Sequence variants of a minibinder against a SnoaL-like domain-containing protein

The target was a SnoaL-like domain-containing protein.

Target sequence: MSNTVSTLLLRNLHDVFGEIDPTRRRAAIDEIFHEDAVFCDPKGGIFRGRDEIDRIATVIKASHPDFHYQPISQPEEMGDGGRVRWVSGSPGKPPAYAGTDFAIVRDGKIAAVYLFFDDLPN

Starting binder sequence: MSEREARAEALERLLRILAREPSPEQLQLAHEYYKESVASPPGVPPADRAAARVFDELFAQYPVDTPPAELRAVLRRWLRELQ

The predicted pose of the binder on its target:
Amino acid sequence: MSNTVSTLLLRNLHDVFGEIDPTRRRAAIDEIFHEDAVFCDPKGGIFRGRDEIDRIATVIKASHPDFHYQPISQPEEMGDGGRVRWVSGSPGKPPAYAGTDFAIVRDGKIAAVYLFFDDLPN
Amino acid sequence: MSEREARAEALERLLRILAREPSPEQLQLAHEYYKESVASPPGVPPADRAAARVFDELFAQYPVDTPPAELRAVLRRWLRELQ
């Protein structure tokens, strides 16, 4: 299966931020992010490289251990970049966040992710 | 969302965090992440700000290394008092 921009956007939501097990989460980070990748989080700042990305993912999962991240539409691709809109929250409750991940992909791996919070959908 | 509703959601959220039996370090990281909600980037929900306040209140009275079961009992009491 090819590592398209869309596939990588969805894997980040499911296999990293949807994964509570730290070993599986780190393996996913190693697989989908470049070693020098940048992850920009509006609450947490800018994280460079897989170790720092794993650390912020760990913090986010510690803060929201039961959250799932659900795409609300198909990812959109433009060249080597793309975006996916999502909602997140506890199962069975109204969403707590809405957001957009924009990614830049290089050689089949994420080179950068920029996370934006959106207004919650009605 | 009313302030009462936001506080109730925050208490329930912290109970779910504590149900995972976090280490003091993990609990401290969660607290620090919620404290950044006070800086309030656009779109941060009221429950996030309420959770930051509940963490502050909890750790004003109990050390972060208090056993999670004891912290859960405190939060359950606070939730009952809110209702």
């Amino acid at each position: 299966m090819s590592n398209t921009v869309s596939t990588l956007l969805l894997r980040n939501l499911h296999d990293v931020f949807g994964e509570i097990d730290p070993t599986r989460r780190r393996a996913a980070i190693d697989e989908i992010f470049h070693e020098d990748a940048v992850f920009c989080d509006p609450k947490g700042g800018i994280f460079r490289g897989r170790d720092e990305i794993d650390r912020i993912a760990t913090v986010i999962k510690a803060s929201h251990p039961d959250f799932h991240y659900q795409p609300i539409s198909q990812p959109e691709e433009m060249g080597d970049g793309g975006r996916v809109r999502w909602v997140s929250g506890s199962p069975g409750k109204p969403p707590a966040y809405a957001g957009t991940d924009f990614a830049i992909v290089r050689d089949g791996k994420i080179a950068a992710v920029y996370l934006f919070f959106d207004d919650l959908p009605n | 969302m009313s302030e009462r509703e936001a506080r109730a959601e925050a208490l329930e959220r912290l109970l779910r965090i504590l149900a995972r039996e976090p280490s003091p370090e993990q609990l401290q990281l969660a607290h620090e992440y919620y404290k950044e909600s006070v800086a309030s980037p656009p779109g941060v929900p009221p429950a996030d700000r309420a959770a930051a306040r509940v963490f502050d209140e909890l750790f004003a009275q109990y050390p972060v290394d208090t056993p999670p079961a004891e912290l859960r009992a405190v939060l359950r009491r606070w939730l009952r008092e809110l209702q």

All structures and all effects of sequence changes were inferred from computational predictions, and none was measured.

The first candidate was p.Arg20Asn + p.Ser37Tyr. In the starting binder, Arg20 of helix 1 rested on target Pro65, and Ser37 of helix 2 hydrogen-bonded to target Lys43. The prediction flagged the pair as probably looser than the start, which remained the working design. The variant could not be placed reliably on the target, so neither its contacts nor each swap's share could be determined.

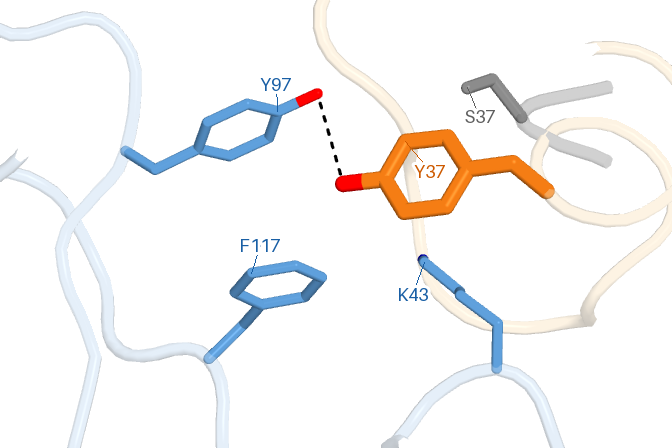
The p.Ser37Tyr swap, with the old side chain in gray, the new one in orange and target Lys43, Tyr97 and Phe117 in blue. In every panel, a dashed line is a polar contact in that particular model; a bond that most other predictions lack is treated as absent in the text.

Candidate p.Arg20Trp + p.Asp48Tyr replaced the same arginine along with Asp48 of helix 3, which formed a salt bridge with target Lys43 and both touched and hydrogen-bonded to target Tyr97. Against the target, this made for a worse predicted binder. No dependable binding mode emerged. Losing the aspartate's polar contacts may have contributed, but that swap was not tested alone.

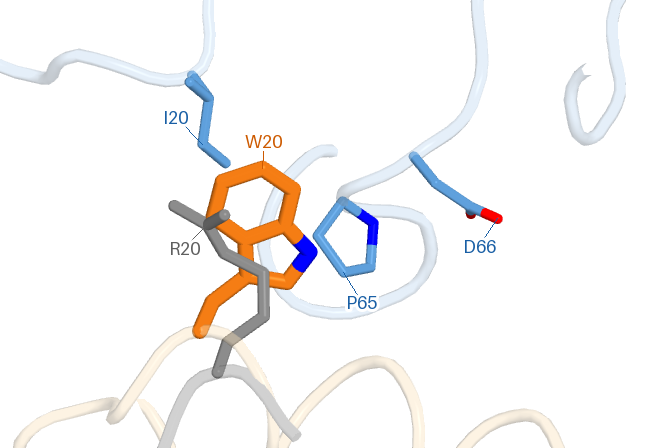
The p.Arg20Trp swap beside target Ile20, Pro65 and Asp66.

Candidate p.Pro41Tyr changed a binder loop residue that had no consistent contact with the target. The variant's predicted affinity increased greatly, and it became the working design. Tyr41 lay against target Tyr97 and Phe117. Elsewhere, binder Tyr33 gained a hydrogen bond to target Lys43, while binder Asp48 lost its salt bridge to that lysine. The tyrosine ring probably helped by covering an aromatic patch that proline had left unused.

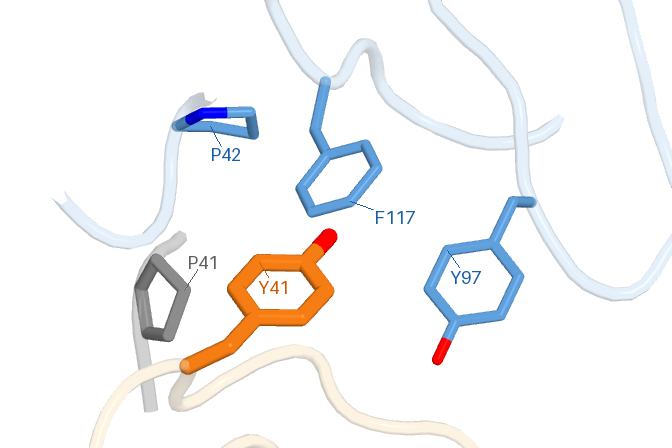
The p.Pro41Tyr swap with target Pro42, Tyr97 and Phe117.

In p.Arg13Trp + p.Ser37Trp, the outgoing Arg13 of helix 1 leaned on target Phe67, and Ser37 touched and hydrogen-bonded to target Lys43. Modelling marked the pair as probably far looser than the working design. The complex was too uncertain for contacts to be assigned. Two bulky indole rings may have been hard to accommodate, although neither could be blamed individually.

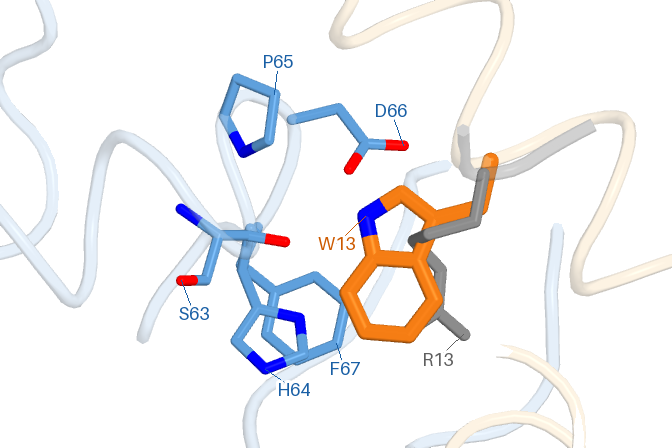
The p.Arg13Trp swap, superimposed on the earlier design's pose, near target Ser63 to Phe67.

Candidate p.Gln26Leu + p.Tyr41Trp altered Gln26 of helix 2, which had no stable target partner, and the loop tyrosine lying on target Tyr97 and Phe117. The combination made for a better binder in the prediction, and both swaps were carried forward. Leu26 met target Val59 and Ala62, and Trp41 kept both aromatic partners, although binder Tyr33 lost its hydrogen bond to target Lys43 and its contact with target Ser63. New nonpolar contact on the target helix, a broader ring in the loop, or both could explain the gain.

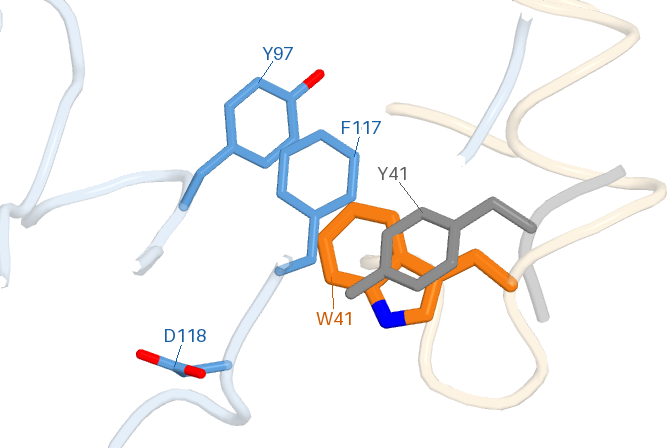
The p.Tyr41Trp swap with target Tyr97, Phe117 and Asp118.

Candidate p.Ala30His + p.Glu36Gln changed two residues of helix 2, where Ala30 sat against target Ser63 and Glu36 against target Lys43. Computed affinity decreased sharply. His30 contacted target Val59 instead, and Gln36 only grazed target Lys43 and Gly44. Binder Ile17 moved from target Ser63 and Pro65 to Ala62, and binder Arg16 lost its salt bridge to target Asp66. These and other shifts suggested that the binder had been displaced, perhaps by the larger histidine, though the swaps were not separated.

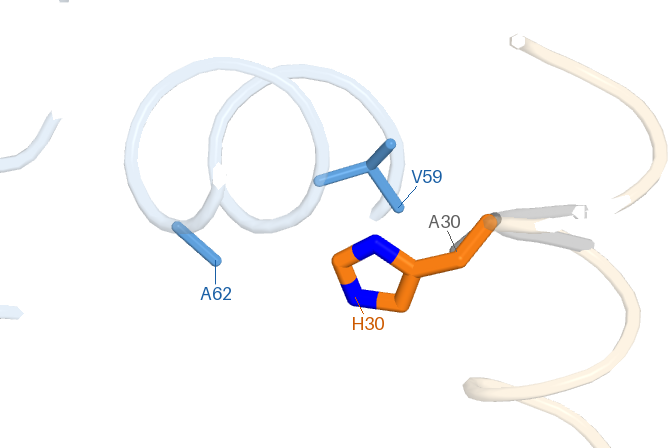
The p.Ala30His swap near target Val59 and Ala62, with the old binder superimposed on the new pose.

Candidate p.Arg13Asn replaced an arginine that, in the working design, only brushed target His64, Phe67, Ala96 and Tyr97. It was flagged as probably indistinguishable in predicted binding, and the working design stayed as it was. Asn13 formed a hydrogen bond to the backbone of target Ser63. That bond may simply have offset the arginine's glancing contacts or the cost of removing water from the amide.

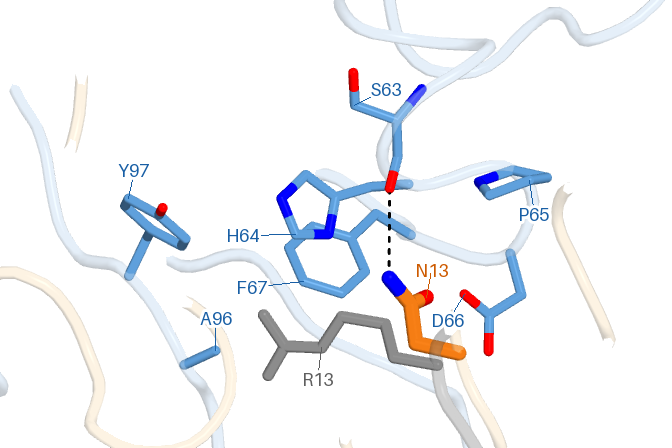
The p.Arg13Asn swap with target Ser63 to Phe67, Ala96 and Tyr97.

Candidate p.Ala30Gly removed the methyl group that rested on target Ser63. Against the target, it made for a much worse predicted binder. Gly30 scarcely reached target Val59 and Ser63. The swap probably left a gap at the interface, and the flexibility of glycine may also have destabilized helix 2.

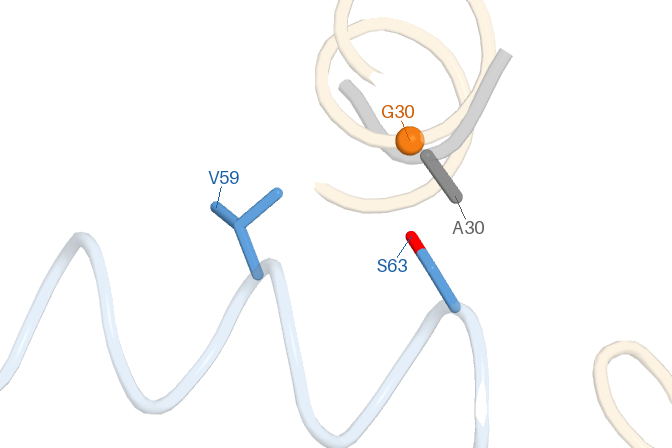
The p.Ala30Gly swap opposite target Val59 and Ser63.

In p.Tyr33Met + p.Glu36Ala, the original Tyr33 of helix 2 lay across target Lys43, Val59 and Ile60, and binder Glu36 touched the same lysine. The variant's modelled affinity decreased greatly. Its position on the target was unresolved. A flexible methionine might not have filled the space of the aromatic ring, but shortening the glutamate could also have mattered.

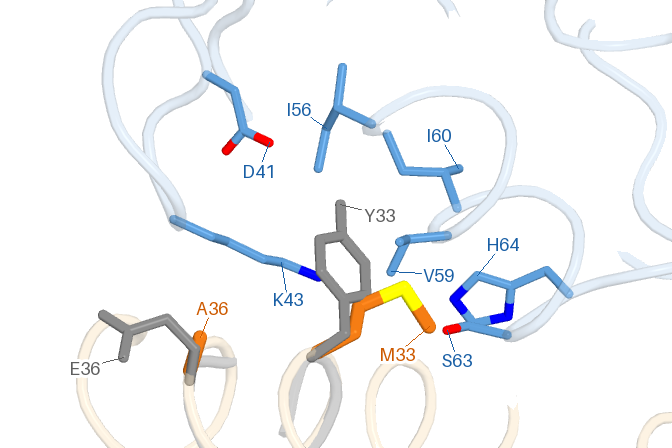
The p.Tyr33Met + p.Glu36Ala swaps, overlaid on the earlier design's pose, with target residues including Lys43, Val59 and Ile60.

Candidate p.Ile17Gln + p.Leu26Ile changed Ile17 of helix 1, which nestled against target Ser63 and Pro65, and binder Leu26, which touched target Val59 and Ala62. The prediction marked it as probably much looser than the working design. No trustworthy complex was obtained. A polar amide at position 17 or altered branching at position 26 could each have disturbed the packing.

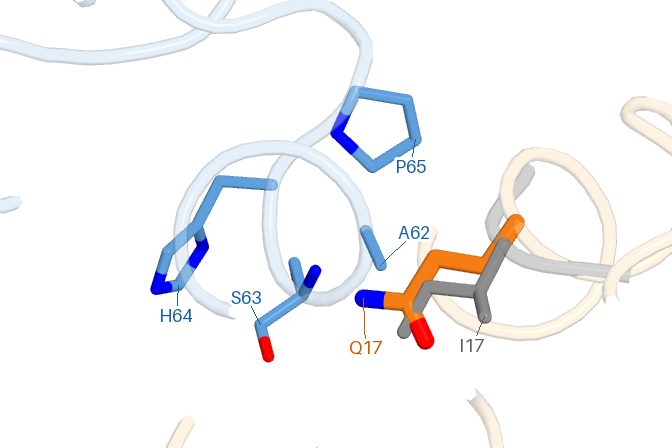
The p.Ile17Gln swap, overlaid on the earlier design's pose, beside target Ala62 to Pro65.

Candidate p.Ile17Leu exchanged the isoleucine on target Ser63 and Pro65 for its isomer. This made for a far worse binder in the model. Leu17 contacted target Ala62 instead. Binder Ala30 lost contact with target Ser63, and binder Tyr34 lost its hydrogen bonds to the target's Ser63 backbone and His64. Because hydrophobicity hardly changed, the shape of isoleucine appeared to matter for seating both helices.

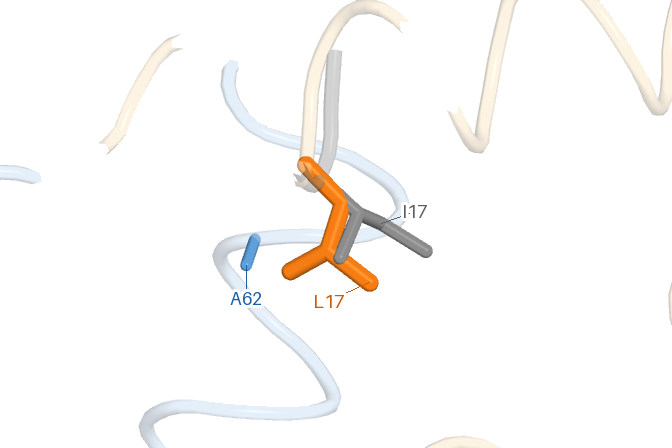
The p.Ile17Leu swap near target Ala62, with the old binder overlaid on the new pose.

Candidate p.Ile17Leu + p.Leu26Phe combined that swap with replacement of the leucine on target Val59 and Ala62. Predicted affinity decreased steeply relative to the working design. The model gave no reliable arrangement of the two chains. Since p.Ile17Leu alone had caused a large loss, little could be concluded about phenylalanine at position 26.

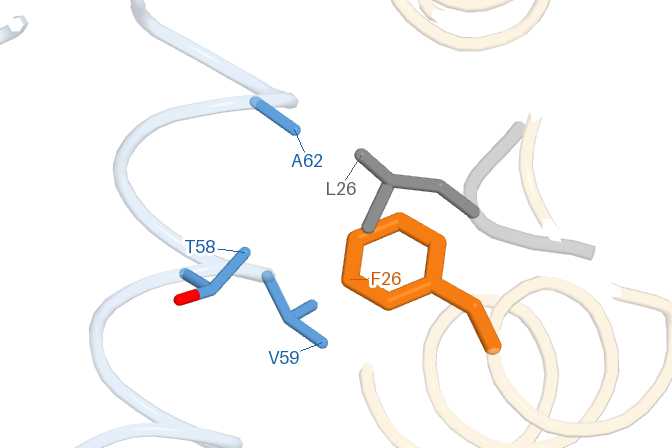
The p.Leu26Phe swap with target Thr58, Val59 and Ala62.

Candidate p.Glu9Asp shortened a helix 1 residue that made only marginal contact with target Lys93. Its computed binding was probably indistinguishable from that of the working design, and it was not adopted. Asp9 had no persistent target contact. The position seemed peripheral enough to tolerate a shorter side chain of the same charge.

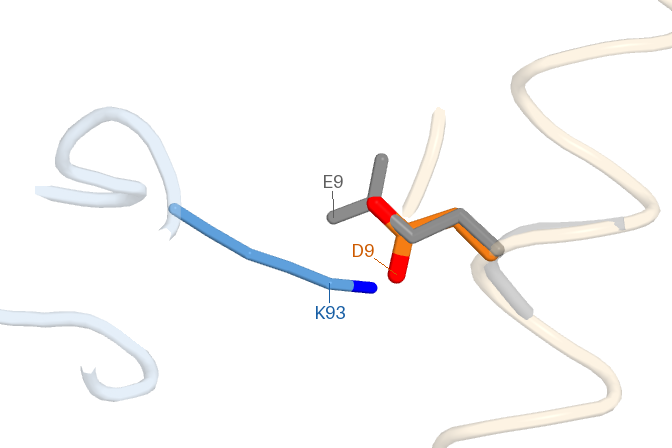
The p.Glu9Asp swap near target Lys93.

Candidate p.Arg13Asn + p.Ala30Val replaced the arginine that skimmed target His64, Phe67, Ala96 and Tyr97, and the alanine on target Ser63. Against the target, the pair made for a better predicted binder, and both swaps entered the working design. Asn13 again bonded to the backbone of target Ser63, while Val30 touched both target Ala62 and Ser63. Binder Tyr33 also reached target Ile56, binder Trp41 reached target Lys43, and binder Asp48 gained a hydrogen bond to target His64. As p.Arg13Asn alone had been neutral, the gain probably came from valine filling the space more fully, though the swaps may have cooperated.

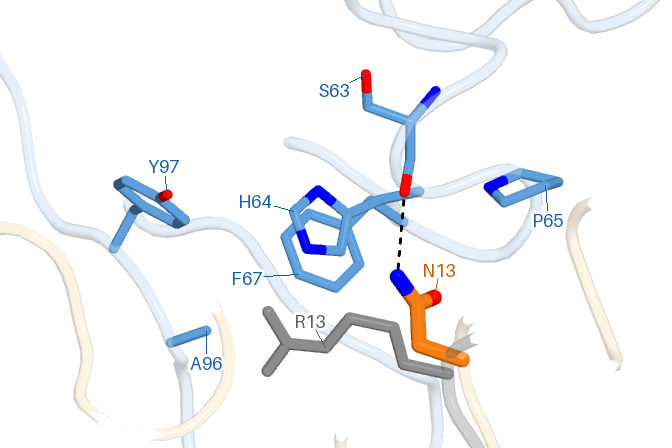
The p.Arg13Asn swap among target Ser63, His64, Pro65, Phe67, Ala96 and Tyr97.

Candidate p.Val30Leu + p.Tyr34Asn changed the valine on target Ala62 and Ser63 together with Tyr34 of helix 2. That tyrosine lay against target Ser63 and His64, hydrogen-bonding to the serine's backbone and to the histidine. The variant's expected affinity decreased. Leu30 touched target Val59, Ala62 and Ser63, whereas Asn34 made no lasting contact. Loss of the tyrosine's interactions was a plausible cause, but crowding by leucine could not be excluded.

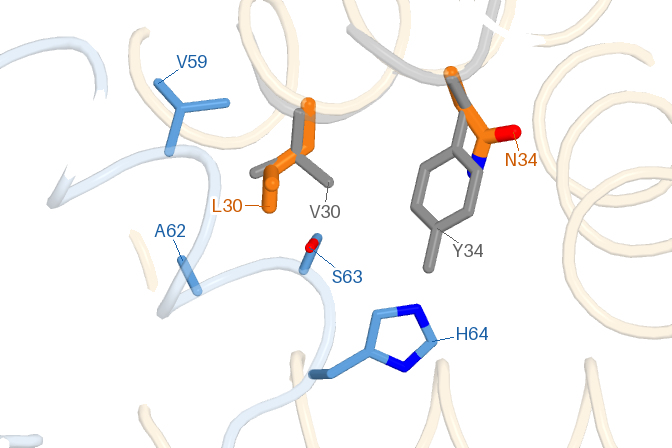
The p.Val30Leu + p.Tyr34Asn swaps with target Val59, Ala62, Ser63 and His64.

Candidate p.Val30Gln replaced only the valine on target Ala62 and Ser63. The prediction flagged it as probably looser than the working design. Gln30 touched target Ala62 and hydrogen-bonded to its backbone, but no longer rested on target Ser63. The new bond apparently did not compensate for the fit of a compact nonpolar side chain.

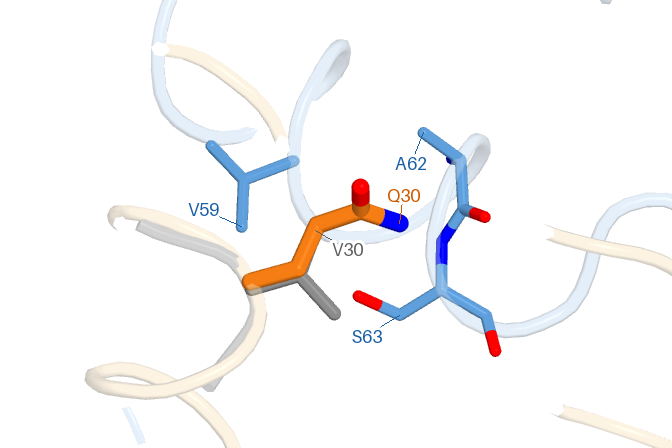
The p.Val30Gln swap facing target Val59, Ala62 and Ser63.

Candidate p.Val44Trp enlarged a binder loop residue that lightly touched target Tyr97. It made for a worse binder in the prediction. Trp44 lay against target Lys43, Tyr97 and Phe117, but that lysine lost its hydrogen bond from binder Ser37 and its contact with binder Trp41. The added tryptophan probably competed for a surface that Trp41 already occupied.

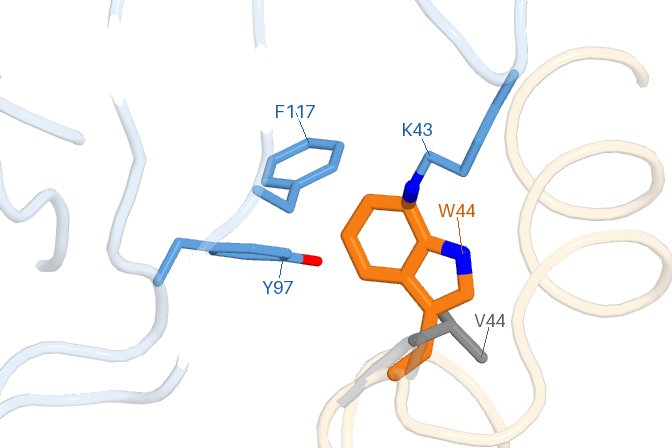
The p.Val44Trp swap with target Lys43, Tyr97 and Phe117.

Candidate p.Ile17Asn put a small amide in place of the isoleucine on target Ser63 and Pro65. Modelled affinity decreased greatly. Asn17 hydrogen-bonded to the backbone of target Ala62, while binder Tyr34 lost its bond to target His64 and binder Trp41 parted from target Lys43. As with leucine, the contact moved to Ala62, suggesting again that the particular fit of isoleucine supported the wider interface.

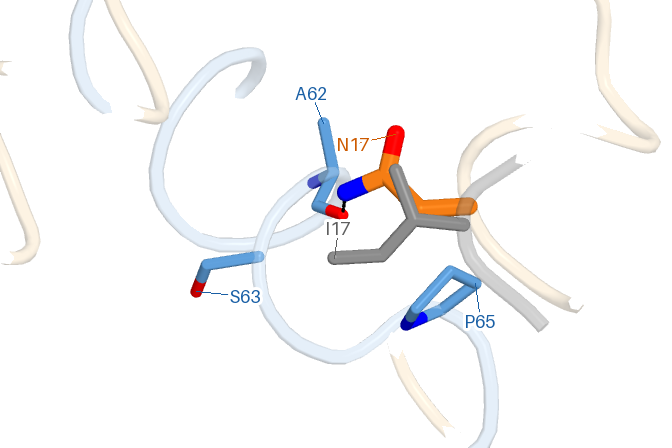
The p.Ile17Asn swap beside target Ala62, Ser63 and Pro65.

In p.Arg16Asp + p.Val44Trp, the original Arg16 of helix 1 formed a salt bridge with target Asp66 while lying near the positive charge of target Lys93, and binder Val44 grazed target Tyr97. The pair was predicted to be probably far looser than the working design. Asp16 placed a negative charge beside target Asp66. Trp44 touched target Tyr97 and Phe117, while binder Trp41 lost target Lys43 and Tyr97, and binder Ser37 lost its bond to that lysine. The drop exceeded that for p.Val44Trp alone, suggesting an added cost from turning a salt bridge into a repulsion.

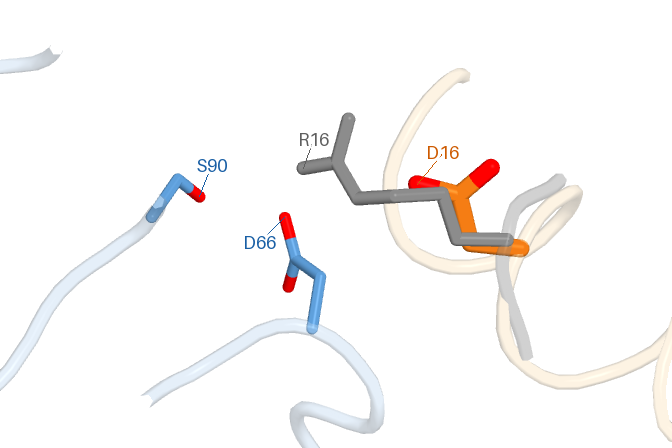
The p.Arg16Asp swap near target Asp66 and Ser90.

The best design overall carried p.Arg13Asn + p.Gln26Leu + p.Ala30Val + p.Pro41Trp. It was predicted to bind far better than the start, and its interface was modelled with confidence.

Final binder sequence: MSEREARAEALENLLRILAREPSPELLQLVHEYYKESVASWPGVPPADRAAARVFDELFAQYPVDTPPAELRAVLRRWLRELQ

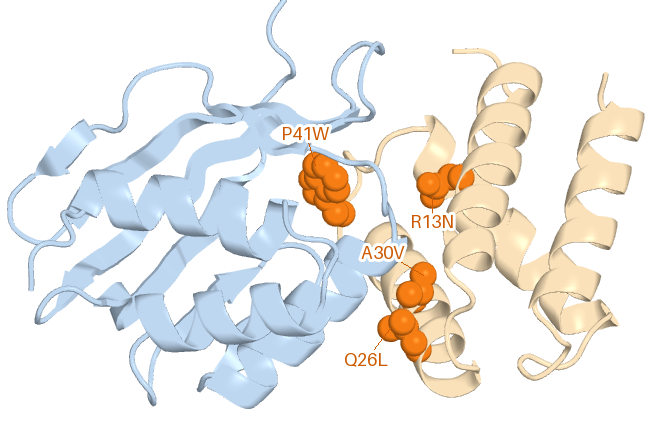
The whole final complex, with the target in pale blue, the binder in pale orange and the side chains that differ from the start as orange spheres.

The predictions favored a binder that covered both the target's helix and loop from Ile56 to Asp66 and its aromatic patch at Tyr97 and Phe117. On the first surface, they favored isoleucine at binder position 17 and a compact nonpolar residue at position 30, where valine fared best. Leucines at binder positions 26 and 29 and tyrosines at 33 and 34 completed this face, although their individual contributions were not isolated. On the second surface, they favored an aromatic ring at binder position 41, either tyrosine or tryptophan. The best design also kept binder Arg16 opposite target Asp66, binder Ser37 bonded to target Lys43, and binder Asp48 bonded to target His64 and Tyr97. Binder position 9 tolerated aspartate, and position 13 tolerated asparagine.

The predictions disfavored leucine or a polar amide at binder position 17, glycine or glutamine at 30, a further tryptophan at 44 and, probably, a negative charge at 16. Variants with large aromatic residues at 37, or lacking either tyrosine at 33 or 34, also ranked lower, though each carried a second swap. Overall, closely fitting nonpolar side chains were favored over new hydrogen bonds or extra bulk that came at the expense of existing contacts.